User: A phenylalanine on a loop of ORF28 sits amid the residues an antibody Fv is modelled to grip. How do substitutions in the antibody affect that grip?

Target sequence: MTRLLTTKEVAQFLRKSPLWVRRQIRAGALRAVRVGRDYRVREEDLALFLGFNSDISVPIDQSGEAK

Starting heavy and light chains: VH: EVQLVESGAEVKKPGASVKVSCKASGYTFTSYFMHWVRQAPGQRLEWMGWIYPKDGETKYSQKFQDRVTITRDTSASTAYMELSSLRSEDTAIYYCARSDLKTDRRHGVPIITTPDYWGQGTLVTVSS VL: QSALTQPASVSGSPGQSITISCTGTSSDFGFFYLVSWFQQHPGKAPKLMLYDVSKRPSGVSSRFSGSKSGNTASLTISGLQAEDEADYYCSSITIDGGSVFGGGTKLTVL

In silico complex, binder last:
Amino acid sequence: MTRLLTTKEVAQFLRKSPLWVRRQIRAGALRAVRVGRDYRVREEDLALFLGFNSDISVPIDQSGEAK
Amino acid sequence: EVQLVESGAEVKKPGASVKVSCKASGYTFTSYFMHWVRQAPGQRLEWMGWIYPKDGETKYSQKFQDRVTITRDTSASTAYMELSSLRSEDTAIYYCARSDLKTDRRHGVPIITTPDYWGQGTLVTVSS
Amino acid sequence: QSALTQPASVSGSPGQSITISCTGTSSDFGFFYLVSWFQQHPGKAPKLMLYDVSKRPSGVSSRFSGSKSGNTASLTISGLQAEDEADYYCSSITIDGGSVFGGGTKLTVL
Repeated sequence: MTRLLTTKEVAQFLRKSPLWVRRQIRAGALRAVRVGRDYRVREEDLALFLGFNSDISVPIDQSGEAK
Repeated sequence: EVQLVESGAEVKKPGASVKVSCKASGYTFTSYFMHWVRQAPGQRLEWMGWIYPKDGETKYSQKFQDRVTITRDTSASTAYMELSSLRSEDTAIYYCARSDLKTDRRHGVPIITTPDYWGQGTLVTVSS
Repeated sequence: QSALTQPASVSGSPGQSITISCTGTSSDFGFFYLVSWFQQHPGKAPKLMLYDVSKRPSGVSSRFSGSKSGNTASLTISGLQAEDEADYYCSSITIDGGSVFGGGTKLTVL
């Protein structure tokens, strides 16, 4: 159901270092849950970090005009 | 206008190799990813890999990594895909397709985008 | 091997609206906020119709719209026309920056 990404996977996707990703998590910019000594990032929290609409229960129309 | 023109159809025997070219025009070749995607008759599109022509970095699908090599010639604005040890199930249309590397809106991080322009496709037939 | 599942076919009459679904079914189905839709007519290369779930490239009719809910993305074609008869593929971007594609949906216009 909920996809969880490791810091390595997020770093790979964003073409950043895992250290950079951990800094975003510690700064509170990227929400994550701690699993042991590492973090897991929910897909929807990564989407929020990147500025995508997280309200996925409503159909998305073109540029928000025609529905 | 962006154009991707691929080399002509090829007929090969099992065990041979094929090398397909994709000549790009209408944009800065080194600034965009080039993907290779194949489609067997009546089948879905299947991603094989990409190259970033500026530095030659590649990624390959796990299915093809042992048999595919993607290269480029930046002076000719041309990408190449070579598939070795051909079998009959490699009969397919092979497409090149470009994609952008864009900065996201919130944090300025690079994001690889979906392919936007495609070549016309190259039919490779593998038969005895 | 598909991480994305689409119905094999859909049909509709001219002027109707139809919806094609695309559901992620494995951990490797890509980032679903970057879902794209491609139209492919017989003998032709795929054409990008929608990207980032719902955005249209320049030149694509506003009859094409997209949405998602959870792990399911949808393409809706309103005002169905004969030239819409084609195969439609959903796609998303994997962590390696590659693409994963759905199995495709054949749209028939009756």

Advisor: That is target Phe52, which shares a hydrophobic patch with Phe13, Leu46 and Leu50. Every structure and effect here is computed from a predicted complex, not measured. Numbering is sequential along each chain, and antibody residues are marked heavy or light. Each mutant is built on the running best and compared with it.

User: Would heavy Phe33Tyr with light Phe31Tyr be expected to raise or lower binding?

Advisor: Lower it sharply, most likely. No reliable pose emerges. Heavy Phe33 only grazes target Arg15, whereas light Phe31 nestles into the hydrophobic patch. Burying a hydroxyl there may be costly, though neither substitution is tested alone.

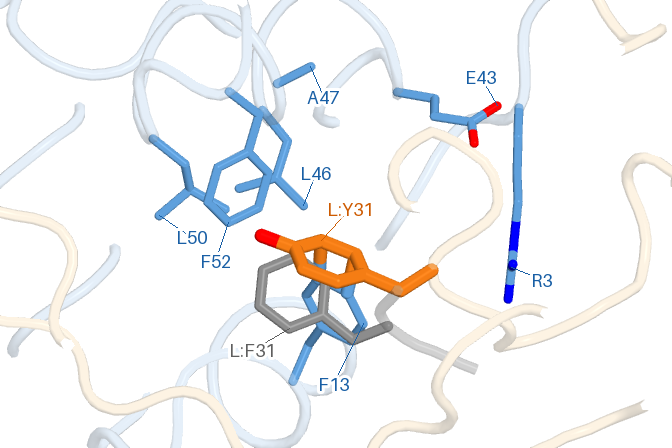
Light Phe31Tyr near target Phe13, Leu46 and Phe52, with the old side chain gray, the new one orange and target residues blue. Dashes in these pictures mark polar contacts in a single prediction; a bond that most other predictions lack is treated as absent in the text.

User: Does light Tyr33Phe help or hurt?

Advisor: It is predicted to help, and becomes the running best. The ring keeps target Glu43, Ala47 and Phe52, leaves Glu44, and gains Leu46 and Leu50. The pose shifts, with light Phe31 giving up part of the patch. Shedding the hydroxyl probably lets the ring settle among nonpolar side chains.

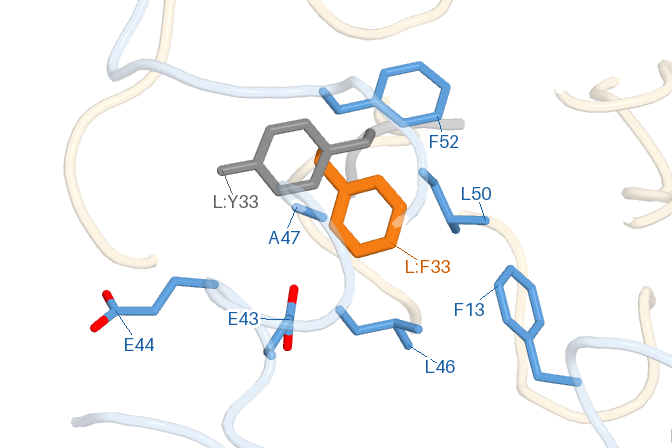
Light Tyr33Phe beside target Leu46, Ala47, Leu50 and Phe52.

User: If we introduce light Phe31Leu and Phe32Met, should we expect improvement?

Advisor: Yes, improvement is expected, and both carry forward. Light Leu31 still meets target Phe13, Glu43 and Leu46, losing Leu5, so an aromatic ring seems unnecessary. Light Met32 preserves a backbone hydrogen bond to target Glu43. Light Ile95 gains a backbone bond with target Phe13, while light Asp96 loses its bond to Gln12. The credit cannot be divided.

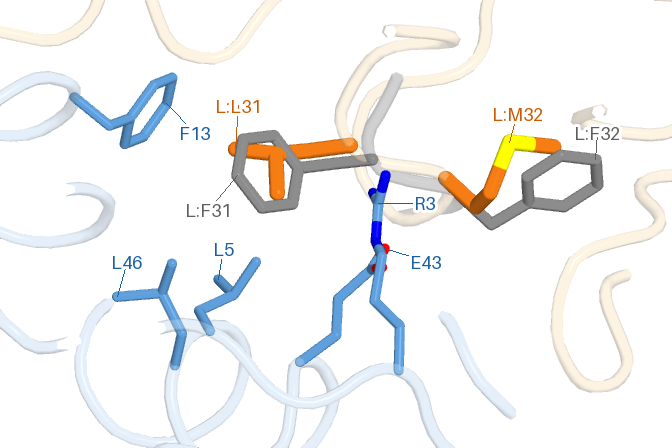
Light Phe31Leu and Phe32Met near target Phe13, Glu43 and Leu46.

User: Do light Phe29Ile, Gly30Phe and Asp52Tyr disrupt association?

Advisor: Yes, association is predicted to weaken. Light Ile29 largely loses the phenylalanine's packing against target Arg3. Light Phe30 keeps the backbone bond to Arg3, and light Tyr52 touches target Phe52 as the aspartate does. The added rings find no new partners, which may leave the loss uncompensated.

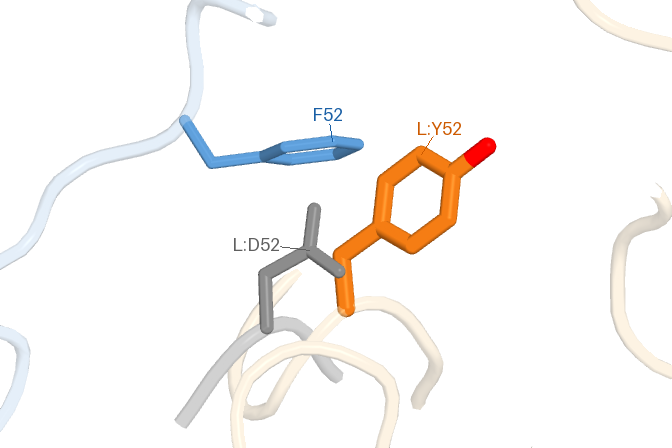
Light Asp52Tyr beside target Phe52.

User: Would heavy Asp104Ile and His107Arg with light Phe29Lys be expected to raise or lower binding?

Advisor: Raise it, most likely, and this becomes the running best. Heavy Ile104 packs against target Leu50, a natural hydrophobic partner that the aspartate only brushes. Heavy Arg107 retains the histidine's contact with target Phe49 and adds a hydrogen bond to its backbone. Light Lys29 makes only glancing contact with target Arg3 and Glu9, so the heavy substitutions are the likelier contributors.

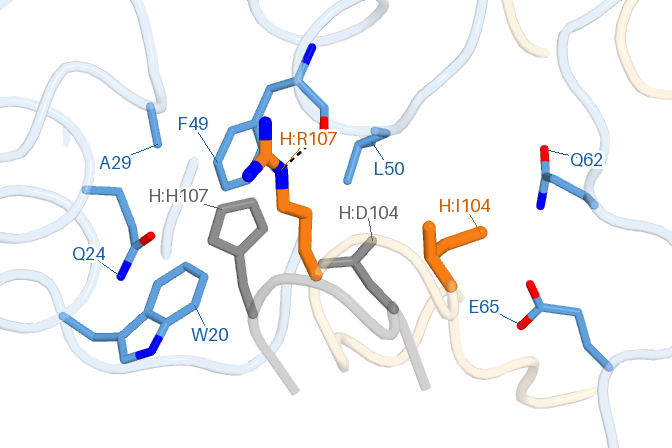
Heavy His107Arg and Asp104Ile near target Phe49 and Leu50.

User: Do heavy Arg105Glu and Arg107Gln with light Lys29Arg help or hurt?

Advisor: Neither, by prediction, so the running best stays. Heavy Glu105 loses only a faint contact with target Glu65, and light Arg29 gains packing on target Arg3 and a salt bridge to Glu43. Heavy Gln107 reproduces both interactions with target Phe49, suggesting that hydrogen bonding matters more there than charge.

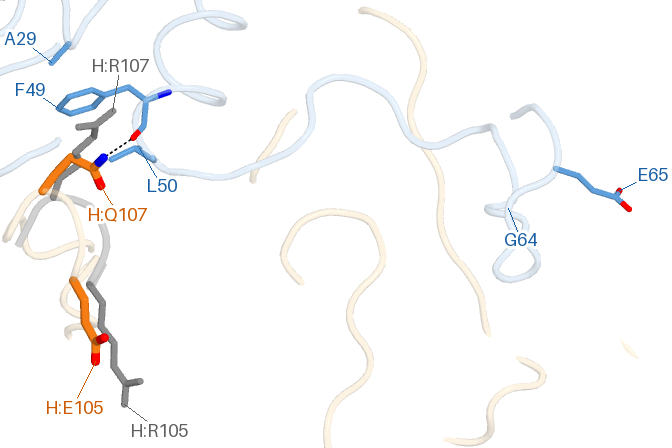
Heavy Arg107Gln and Arg105Glu near target Phe49 and Glu65.

User: Should we expect improvement from heavy Glu57Asn, Arg106His and Arg107Asp?

Advisor: No, expect a decline. Neutral heavy Asn57 forfeits the salt bridge to target Arg15, and heavy His106 loses weak contacts around target Leu48. Heavy Asp107, short and a poor hydrogen bond donor, leaves target Phe49. The pose shifts and heavy Arg105 takes over at Phe49, apparently without making up the losses.

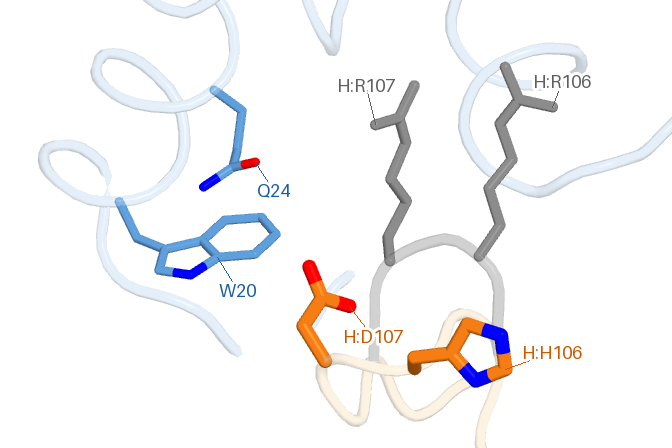
Heavy Arg107Asp and Arg106His near target Trp20 and Gln24, with the old binder laid onto the new pose.

User: Does heavy Met34Ile disrupt association?

Advisor: No, predicted association is essentially unaffected, and the running best stays. Neither side chain makes lasting contact with the target, which probably explains it.

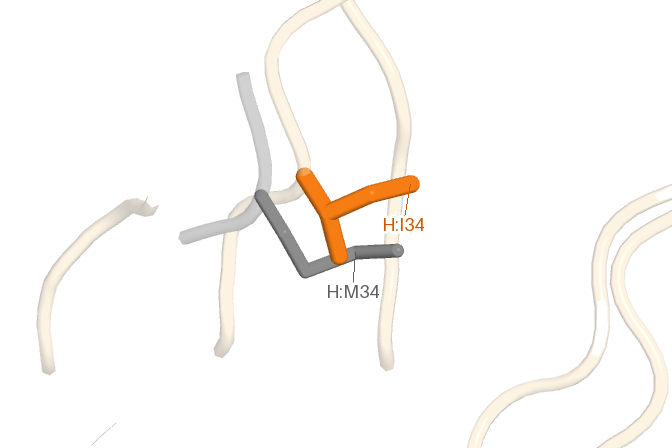
Heavy Met34Ile, with no target residue close enough to draw.

User: Would heavy Gly108Asp and Thr114Asn with light Gly30Val be predicted to raise or lower binding?

Advisor: Raise it, most likely, and all three join the running best. The two glycines only skim the target, but heavy Asp108 bonds through its backbone to target Lys16, and light Val30 likewise to target Arg3. Replacing flexible glycines may steady both loops. Heavy 114 stays off the interface. Elsewhere, light Lys29 settles against target Glu9.

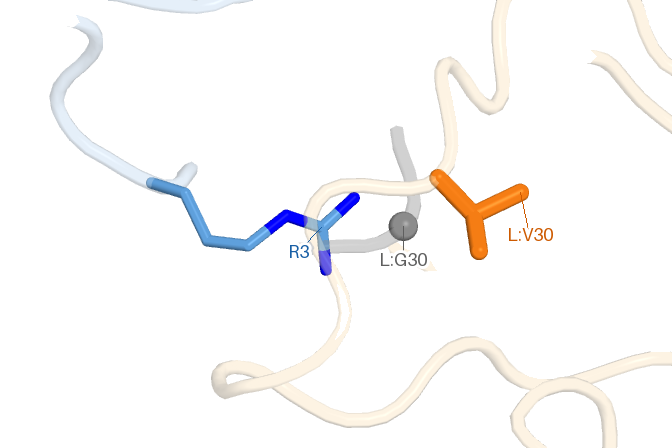
Light Gly30Val beside target Arg3.

User: Do light Ser54Ile and Asp96Asn help or hurt?

Advisor: Neither, as modelled, so they are not kept. Light Ile54 turns a slight touch on target Ile56 into packing, while light Asn96 loses the backbone bond that Asp96 now makes to target Gln12. These may cancel, or both may matter little.

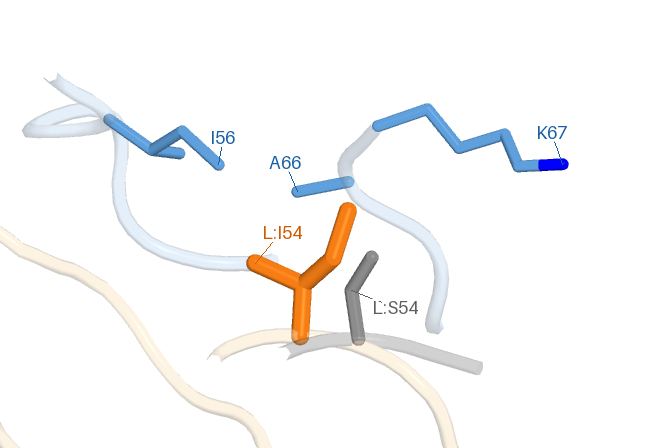
Light Ser54Ile near target Ile56.

User: Should we expect improvement from heavy Val109Leu and Ile111Phe with light Leu31Trp?

Advisor: No, expect a steep decline. Each larger side chain reaches further: heavy Leu109 adds target Phe49, heavy Phe111 adds target Leu50, and light Trp31 adds target Leu5 and Leu46. But the pose shifts, pulling heavy Ile104 off Leu50 and heavy Arg107 off Phe49. The extra bulk probably crowds an interface that already fits.

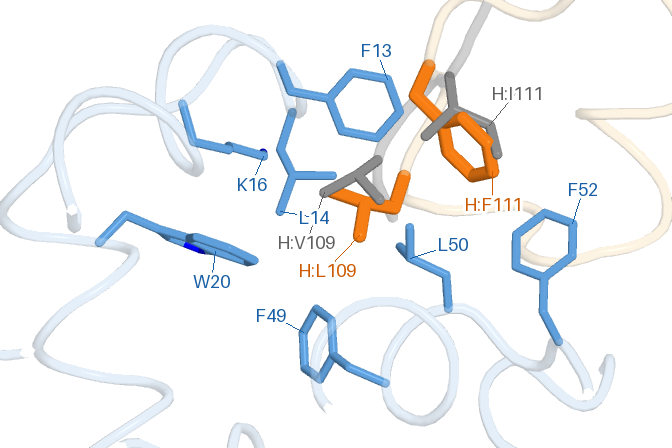
Heavy Val109Leu and Ile111Phe among target Phe13, Trp20, Phe49 and Leu50.

User: Do light Lys29Ser, Leu34Val and Asp96Ala disrupt association?

Advisor: Yes, the prediction is weaker association. Light Ser29 cannot keep the lysine's salt bridge to target Glu9, and light Ala96 loses target Gln12. Light Val34 still touches target Phe52. Since the Gln12 bond also disappears in a mutant that holds level, the salt bridge is the stronger suspect.

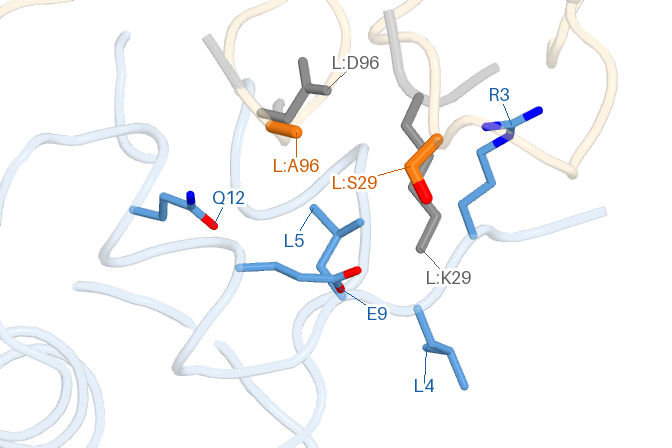
Light Lys29Ser and Asp96Ala near target Glu9 and Gln12.

User: Would light Lys29Asp and Val53Tyr be expected to raise or lower binding?

Advisor: Lower it, most likely. Light Asp29 pairs with target Arg3 but puts a negative charge beside target Glu9, plausibly replacing attraction with repulsion. Light Tyr53 loses the valine's packing on target Ile56. The pose also shifts, and light Thr25 and Val30 lose their backbone bonds to Arg3.

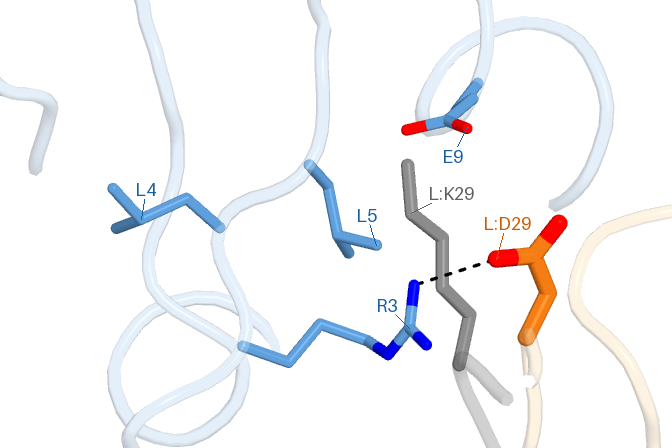
Light Lys29Asp near target Arg3 and Glu9.

User: Do heavy Glu57Asp and Arg107Tyr with light Asp52Phe help or hurt?

Advisor: They are predicted to hurt. Heavy Asp57 keeps the salt bridge to target Arg15, and light Phe52 adds target Ile56 to its contact with target Phe52. Heavy Tyr107 still touches target Phe49 and reaches Trp20, but hydrogen bonds to Gln24 instead of the Phe49 backbone. The pose shifts, costing heavy Asp108, Pro110 and Ile111 contacts, which may outweigh the gains.

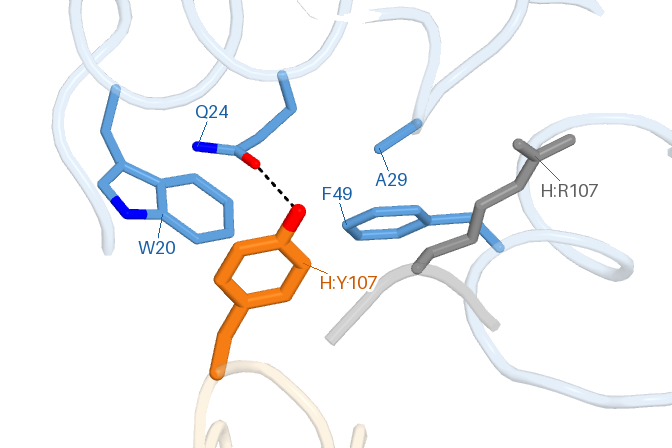
Heavy Arg107Tyr near target Trp20, Gln24 and Phe49, with the old binder laid onto the new pose.

User: Should we expect improvement from light Met32Glu, Thr94Ile and Ile95Val?

Advisor: No, expect a large decline, with no dependable pose to inspect. In the running best, light Met32 bonds through its backbone to target Glu43, light Thr94 grazes target Phe13, and light Ile95 rests on target Leu5, Glu9 and Phe13. A glutamate might repel Glu43, and valine might underfill its space, but the cause is unresolved.

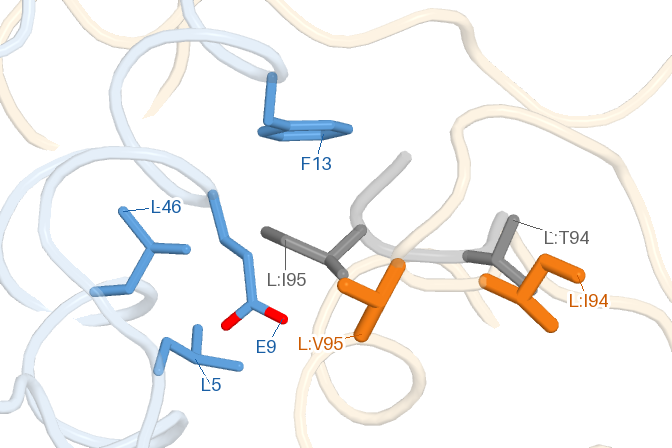
Light Ile95Val and Thr94Ile near target Leu5, Glu9 and Phe13, with the mutant laid onto the earlier design's pose.

User: Which design comes out best overall?

Advisor: It carries heavy Asp104Ile, His107Arg, Gly108Asp and Thr114Asn, with light Phe29Lys, Gly30Val, Phe31Leu, Phe32Met and Tyr33Phe. Its modelled interface is confident, and its predicted binding is far better than the starting design's.

Its sequence: VH: EVQLVESGAEVKKPGASVKVSCKASGYTFTSYFMHWVRQAPGQRLEWMGWIYPKDGETKYSQKFQDRVTITRDTSASTAYMELSSLRSEDTAIYYCARSDLKTIRRRDVPIITNPDYWGQGTLVTVSS VL: QSALTQPASVSGSPGQSITISCTGTSSDKVLMFLVSWFQQHPGKAPKLMLYDVSKRPSGVSSRFSGSKSGNTASLTISGLQAEDEADYYCSSITIDGGSVFGGGTKLTVL

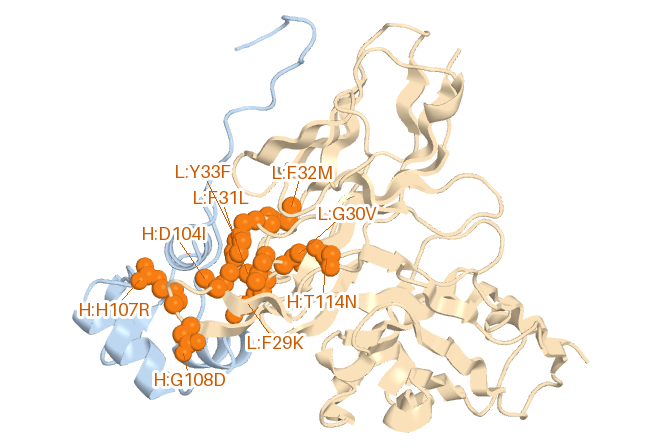
The whole final complex, with the target pale blue, the binder pale orange and side chains that differ from the start as orange spheres.

User: What does this target want from a binder?

Advisor: The predictions favor snug, nonpolar side chains on the patch around target Phe13, Leu46, Leu50 and Phe52: light Leu31, Phe33 and Ile95, and heavy Ile104 and Ile111, with heavy Val109 against target Trp20 nearby. Only light Tyr33Phe is shown to improve the prediction alone.

Around the patch, they favor an acid at heavy 57 for target Arg15, a long hydrogen bond donor at heavy 107 for the target Phe49 backbone, and a positive side chain at light 29 near target Glu9. Backbone bonds from light 30, light 32 and heavy 108 hold target Arg3, Glu43 and Lys16.

They disfavor a hydroxyl at light 33 and, less certainly because these come in combinations, tyrosine or tryptophan at light 31, extra bulk at heavy 109 and 111, and acids at light 29, light 32 or heavy 107. Added contacts do not appear to pay when they displace these anchors.